Substitutions in a minibinder against pseudouridine synthase D

The target, ribosomal large subunit pseudouridine synthase D from Staphylococcus sp. EG-SA-1: MAHRSLAAQIASHSLLRAYVALVHGHIKELTGTVDAPIARNPNRRKEMAVVPGGRRAVTHYKVLEEYEGYTLLECRLETGRTHQIRVHMAHIGRPVVGDPVYAKDTPDLGGQLLHAARIGFSHPVSGERMEFLSPVPAYFTGYLTKLRSRTIIDCSSIEYLQGVPKG

The starting binder, 85 residues long: QKYKSPEEAARALLREAREARKKAEKLPKEDLSELLNKSRELMRRVKKAKRKAEKIPNPEKALRLFKKAIETLPEVNRIILRRQQ

The site consists mainly of target loops and strands, around Ile27 to Thr31, Lys62 to Glu68, and Arg150 to Cys155. Binder helices 2 and 3 cover the target's hydrophobic Leu30, Ile152 and Ile153, and also meet its acidic Glu29, Glu66, Glu68 and Asp154. Every structure and every effect on binding here is computed, not measured. All substitutions are in the binder.

1. Is p.Arg44Lys/p.Arg78Phe a gain, a loss or neutral for binding? Result: a large predicted loss. Binder Arg44 forms a salt bridge with target Glu68, and binder Arg78 rests on target Cys155. Lysine shortens the first side chain, and phenylalanine removes the charge of the second. The variant cannot be placed reliably, so its contacts are unknown.

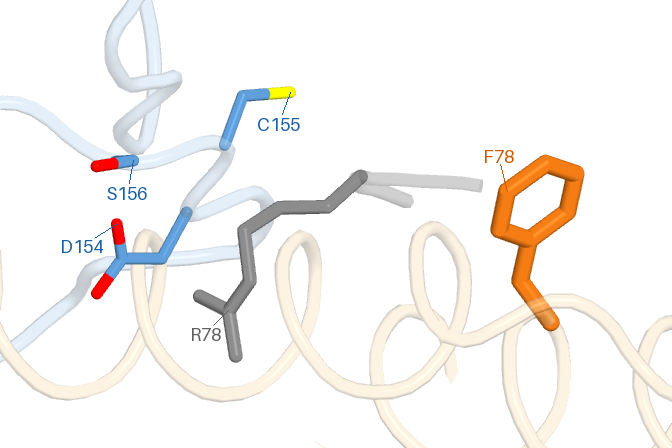
Binder p.Arg78Phe overlaid on the earlier pose, old side chain gray and new orange, with target Asp154, Cys155 and Ser156 blue. The close-ups each come from a single predicted structure, whose polar contacts are dashed; only those that persist from model to model count as bonds in the text.

2. Is p.Leu36Lys/p.Met43Ile/p.Pro74Glu a stronger binder? Result: no, it is predicted to be much weaker. The original residues touch target Leu30, Ile152 and Asp154, respectively. No dependable pose emerges, but a charge beside leucine and an acid beside aspartate are both plausible costs.

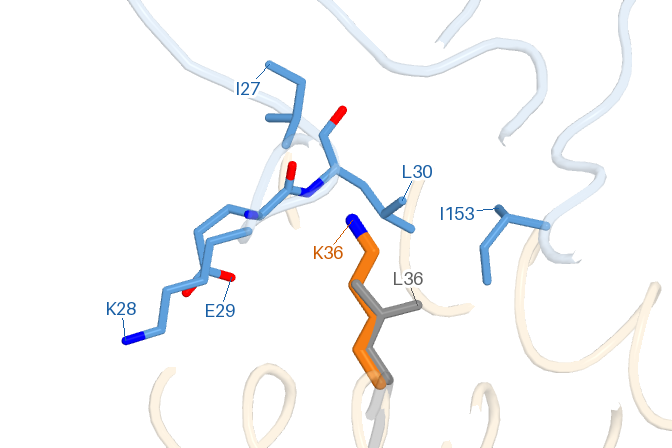
Overlay of p.Leu36Lys near target Leu30 and Ile153.

3. Does p.Arg78Lys/p.Leu81Ala/p.Gln84Met strengthen, weaken or preserve binding? Result: it weakens it greatly, by this prediction. Binder Leu81 lies against target Leu30, Lys62 and Cys155, a space alanine probably cannot fill. Methionine is ill suited to replace binder Gln84's hydrogen bond to target Glu29. The new pose is uncertain.

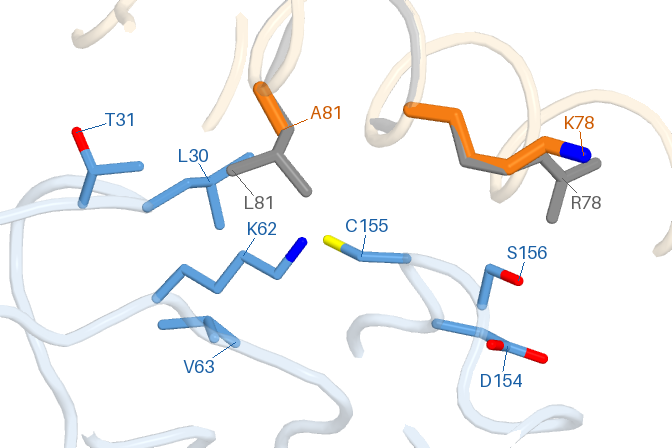
Overlay of p.Arg78Lys/p.Leu81Ala near target Leu30, Lys62 and Cys155.

4. Does p.Leu36Trp/p.Lys47Ser/p.Leu81Trp give the target a stronger partner? Result: no, a far weaker one is predicted, with no trustworthy placement. Both binder leucines meet target Leu30, where tryptophans may be too bulky. Serine is probably too short for binder Lys47's hydrogen bond to the backbone of target Thr151.

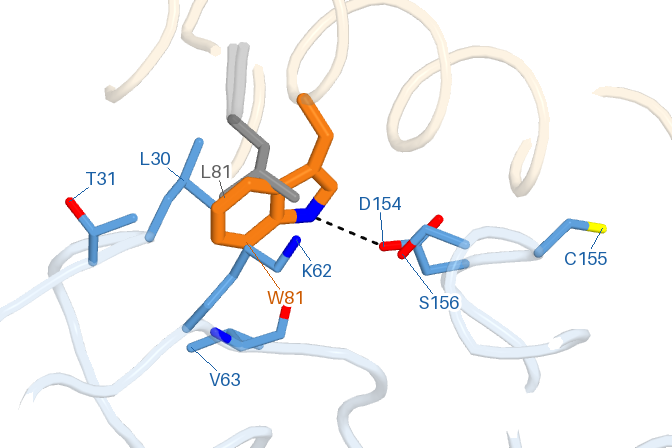
Close-up of p.Leu81Trp with target Leu30, Lys62 and Cys155.

5. Does p.Arg40Tyr/p.Arg44Leu outperform the best design so far? Result: no, it is predicted to underperform badly. These helix 2 arginines pair with target Glu66 and Glu68, and the first also hydrogen-bonds to the backbone of target Ile27. The new contacts are unresolved, but neither neutral replacement can form a salt bridge.

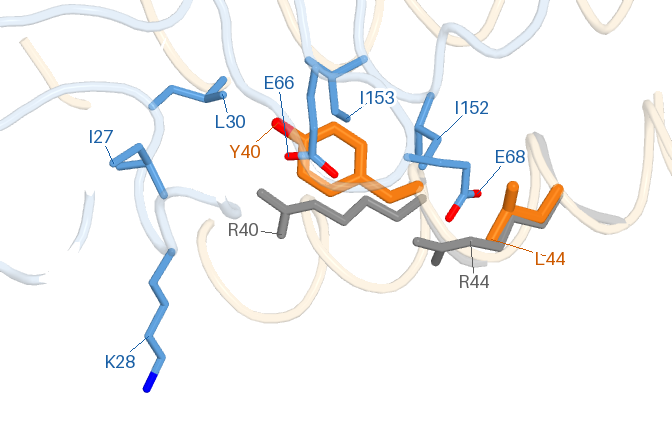
Overlay of p.Arg40Tyr/p.Arg44Leu near target Ile27, Glu66 and Glu68.

6. How should we label p.Leu36Tyr/p.Leu81Phe: gain, loss or neutral? Result: a large computed loss, without a reliable pose. Only the two leucines against target Leu30 change, which suggests that at least one position needs an aliphatic shape that a ring cannot supply.

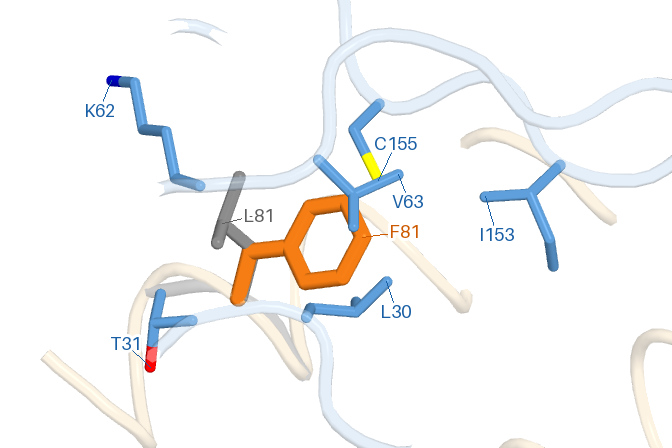
Overlay of p.Leu81Phe near target Leu30, Lys62 and Cys155.

7. Does p.Lys47Ala/p.Arg78Phe/p.Ile80Tyr bind more strongly? Result: no, far more weakly, as modelled. Alanine cannot keep the lysine's hydrogen bond to target Thr151, and tyrosine may crowd target Leu30, where binder Ile80 sits. With the pose unsettled and binder Arg78 also replaced, the blame cannot be divided.

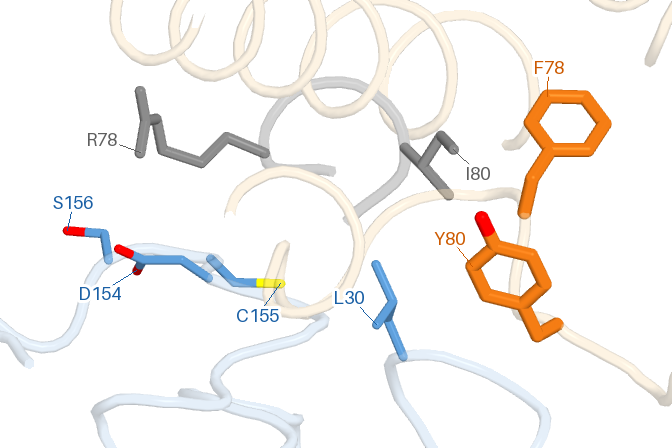
Overlay of p.Arg78Phe/p.Ile80Tyr near target Leu30 and Cys155.

8. Would you expect p.Arg78Lys/p.Ile80Lys/p.Gln85His to strengthen, weaken or preserve binding? Result: predicted binding weakens sharply, and the placement is unclear. The binder's terminal Gln85 only grazes target Thr31 and Lys62. A likelier cost is trading hydrophobic Ile80 for a charge beside target Leu30.

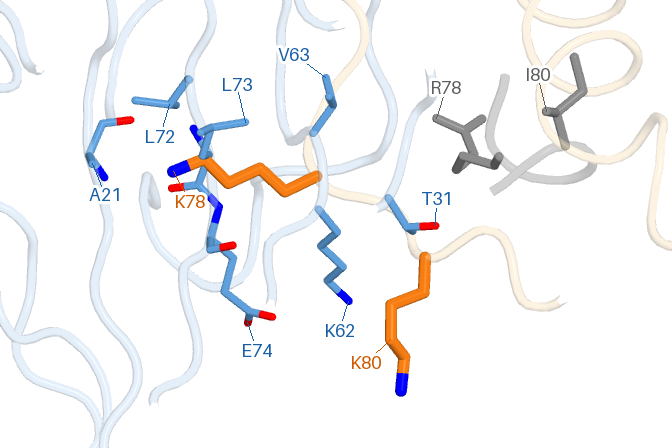
Overlay of p.Arg78Lys/p.Ile80Lys with target Thr31, Lys62 and Val63.

9. Is p.Lys67Glu/p.Arg78Phe a stronger partner for the target? Result: no, a weaker one, by prediction. Binder Lys67, on helix 3, has no lasting target contact, so suspicion falls on replacing the arginine against target Cys155. Lacking a credible pose, we cannot explain why the drop is smaller than in the other Phe78 variants.

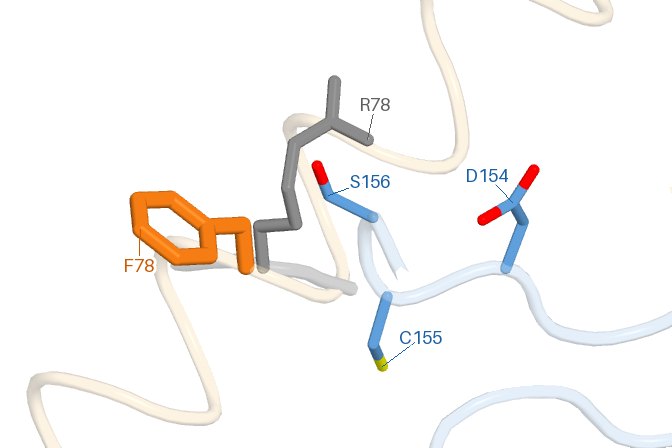
Close-up of p.Arg78Phe with target Asp154, Cys155 and Ser156.

10. Can we say that p.Lys47Ser/p.Gln84Asn/p.Gln85Asp beats the best design so far? Result: no, its predicted binding falls far short. Shorter side chains at binder positions 47 and 84 may miss their hydrogen bonds to target Thr151 and Glu29, while aspartate adds negative charge near an acidic site. The geometry remains undetermined.

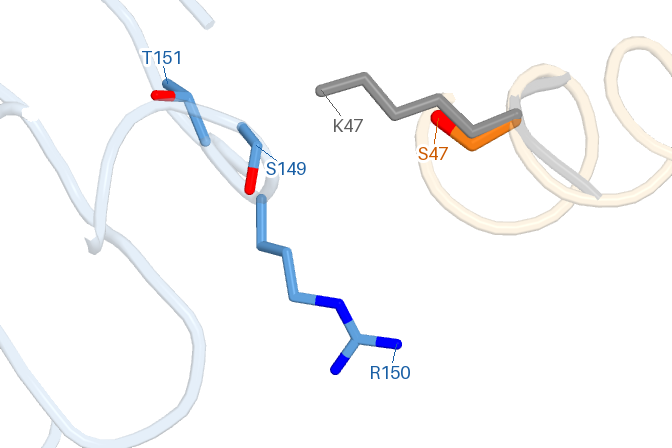
Overlay of p.Lys47Ser near target Ser149, Arg150 and Thr151.

11. Does p.Lys47Phe/p.Lys48His count as gain, loss or neutral? Result: a predicted gain. Binder position 47 trades its hydrogen bond for packing against target Glu68, Arg150 and Ile152. Position 48, previously without steady contact, merely brushes target Glu68, so the ring seems the likelier contributor, though it is not tested alone. The pose shifts, and binder Arg44 moves its salt bridge from target Glu68 to Glu66. Both substitutions carry forward.

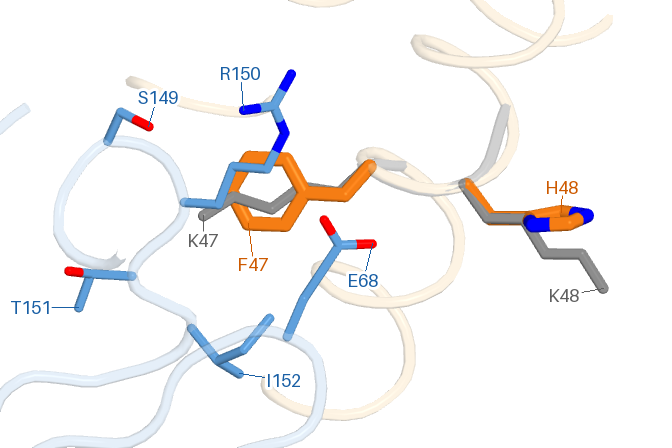
Overlay of p.Lys47Phe/p.Lys48His near target Glu68, Arg150 and Ile152.

12. Is p.Ser33Glu/p.Leu36Phe/p.Asn77His a tighter binder? Result: no, it is computed to be much weaker. In the best design so far, binder Ser33 has no steady contact, Leu36 and Asn77 touch target Ile153, and the asparagine hydrogen-bonds to target Ile152's backbone. Rings may spoil that fit, though no firm pose confirms it.

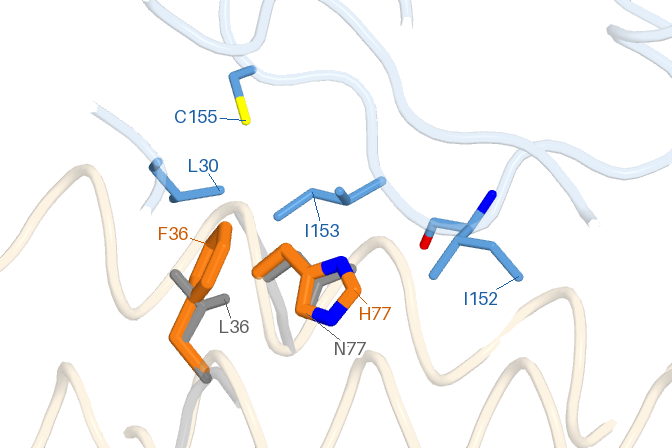
Overlay of p.Leu36Phe/p.Asn77His near target Leu30, Ile152 and Ile153.

13. Will p.Lys22Glu/p.Arg44Lys/p.Pro74Lys strengthen, weaken or preserve binding? Result: it strengthens it, by this prediction. Where binder Pro74 had no stable contact, lysine forms a salt bridge with target Asp154, a plausible benefit despite the like charge of target Lys166 nearby. Binder Lys44 gives up the arginine's links to target His26 and Glu66, and position 22, on helix 1, stays off the interface. As the pose shifts, binder Ser33 regains a hydrogen bond to target Glu29, and binder Asn77 gains one to target Asp154's backbone. All three substitutions carry forward.

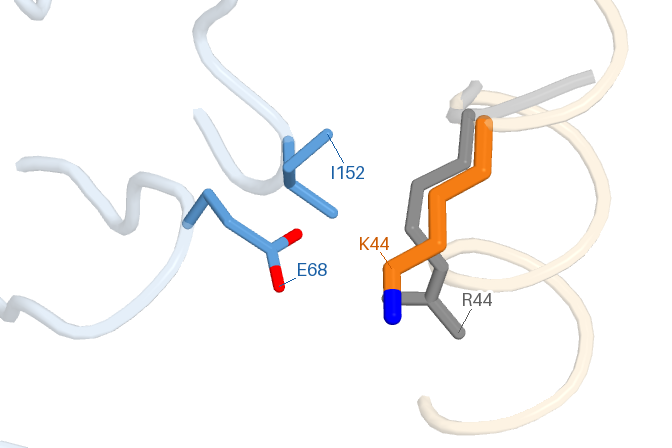
Overlay of p.Arg44Lys near target Glu68 and Ile152.

14. Does p.Arg40Ile/p.Lys74Asn offer the target a stronger partner? Result: no, a far weaker one is predicted, with no convincing pose. Both binder residues lose their charge, and with it their salt bridges to target Glu66 and Asp154. Either loss could matter.

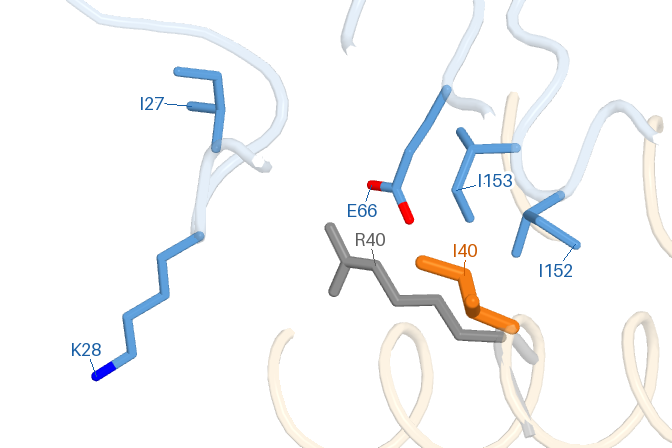
Overlay of p.Arg40Ile near target Ile27, Glu66 and Ile152.

15. Does p.Arg40Met/p.Lys74Ile/p.Ile80Leu surpass the best design so far? Result: no, modelled binding is far poorer. Methionine might mimic the arginine's packing against target Ile152 and Ile153, but the same salt bridges are forfeited. Leucine also changes the branching beside target Leu30. The resulting contacts cannot be established.

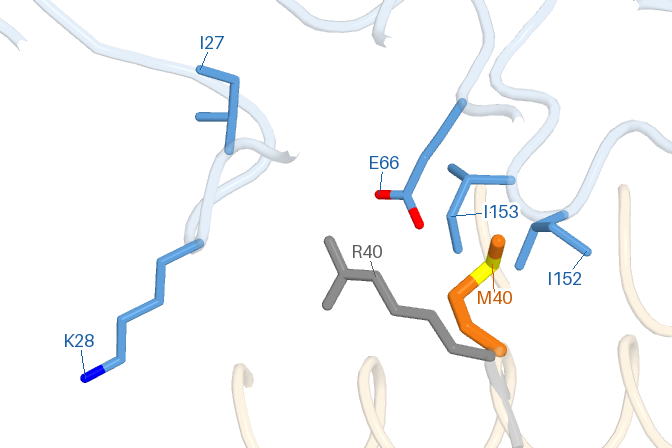
Overlay of p.Arg40Met near target Glu66, Ile152 and Ile153.

16. Is p.Ser39Glu/p.Asn77Val a gain, a loss or neither? Result: a large predicted loss, with doubtful placement. Valine's side chain cannot make binder Asn77's hydrogen bond to the backbone of target Asp154. Binder Ser39, on helix 2, has no regular contact, though a new charge there could also contribute.

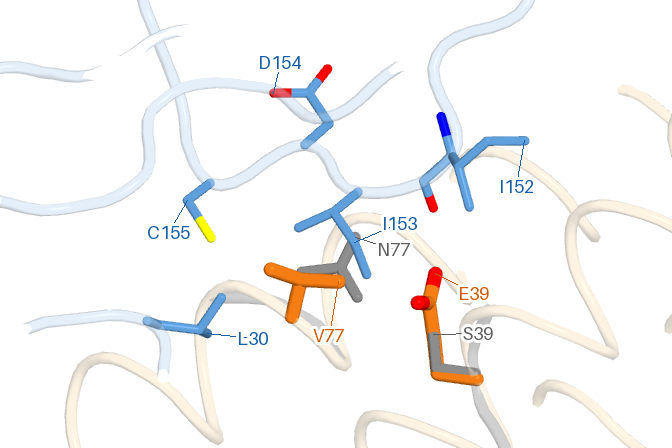
Overlay of p.Ser39Glu/p.Asn77Val near target Ile153 and Asp154.

17. Is p.Leu36Phe/p.Lys44Arg a stronger binder? Result: no, it is predicted to be much weaker. Phenylalanine touches target Leu30 and Ile153 as leucine does, and arginine recovers its salt bridge to target Glu66. But the pose shifts, costing binder Ser33 its hydrogen bond to target Glu29 and binder Lys74 its packing against target Asp154. Since earlier designs accommodate Arg44, the ring is the likelier cause, although the contacts do not settle it.

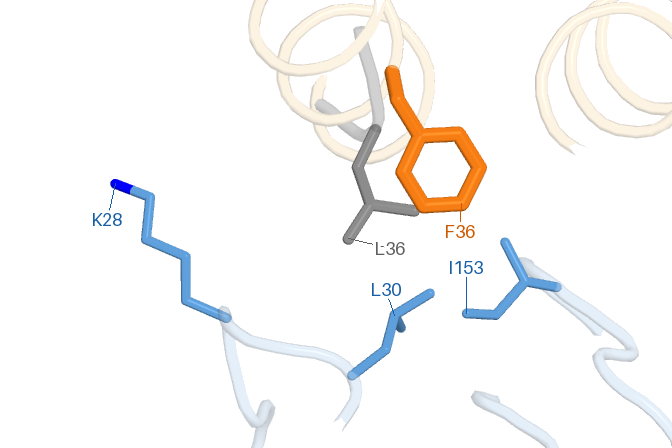
Close-up of p.Leu36Phe with target Lys28, Leu30 and Ile153.

The best design overall is variant 13, carrying p.Lys22Glu/p.Arg44Lys/p.Lys47Phe/p.Lys48His/p.Pro74Lys. Its interface is confidently modelled, and it is predicted to bind far better than the starting design.

Its sequence: QKYKSPEEAARALLREAREAREKAEKLPKEDLSELLNKSRELMKRVFHAKRKAEKIPNPEKALRLFKKAIETLKEVNRIILRRQQ

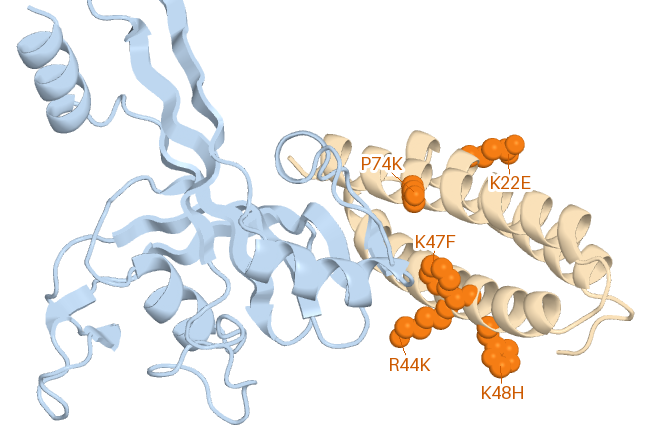
The final complex, target pale blue and binder pale orange, with side chains that differ from the start as orange spheres.

What, then, does this target want? The predictions favor aliphatic side chains at the binder's Leu36, Ile80 and Leu81 around target Leu30, with binder Met43 and an aromatic Phe47 against target Ile152. They favor positive charges facing the acids: binder Arg40 at target Glu66, and binder Lys74 and Arg78 at target Asp154. Hydrogen bonds complete the interface, from binder Ser33 and Gln84 to target Glu29 and from binder Asn77 to the target backbone.

The predictions argue against rings or charges around target Leu30, against shrinking binder Leu81, and against replacing binder Arg40, Asn77 or Arg78. Because every variant combines substitutions, each of these single-position preferences remains an inference.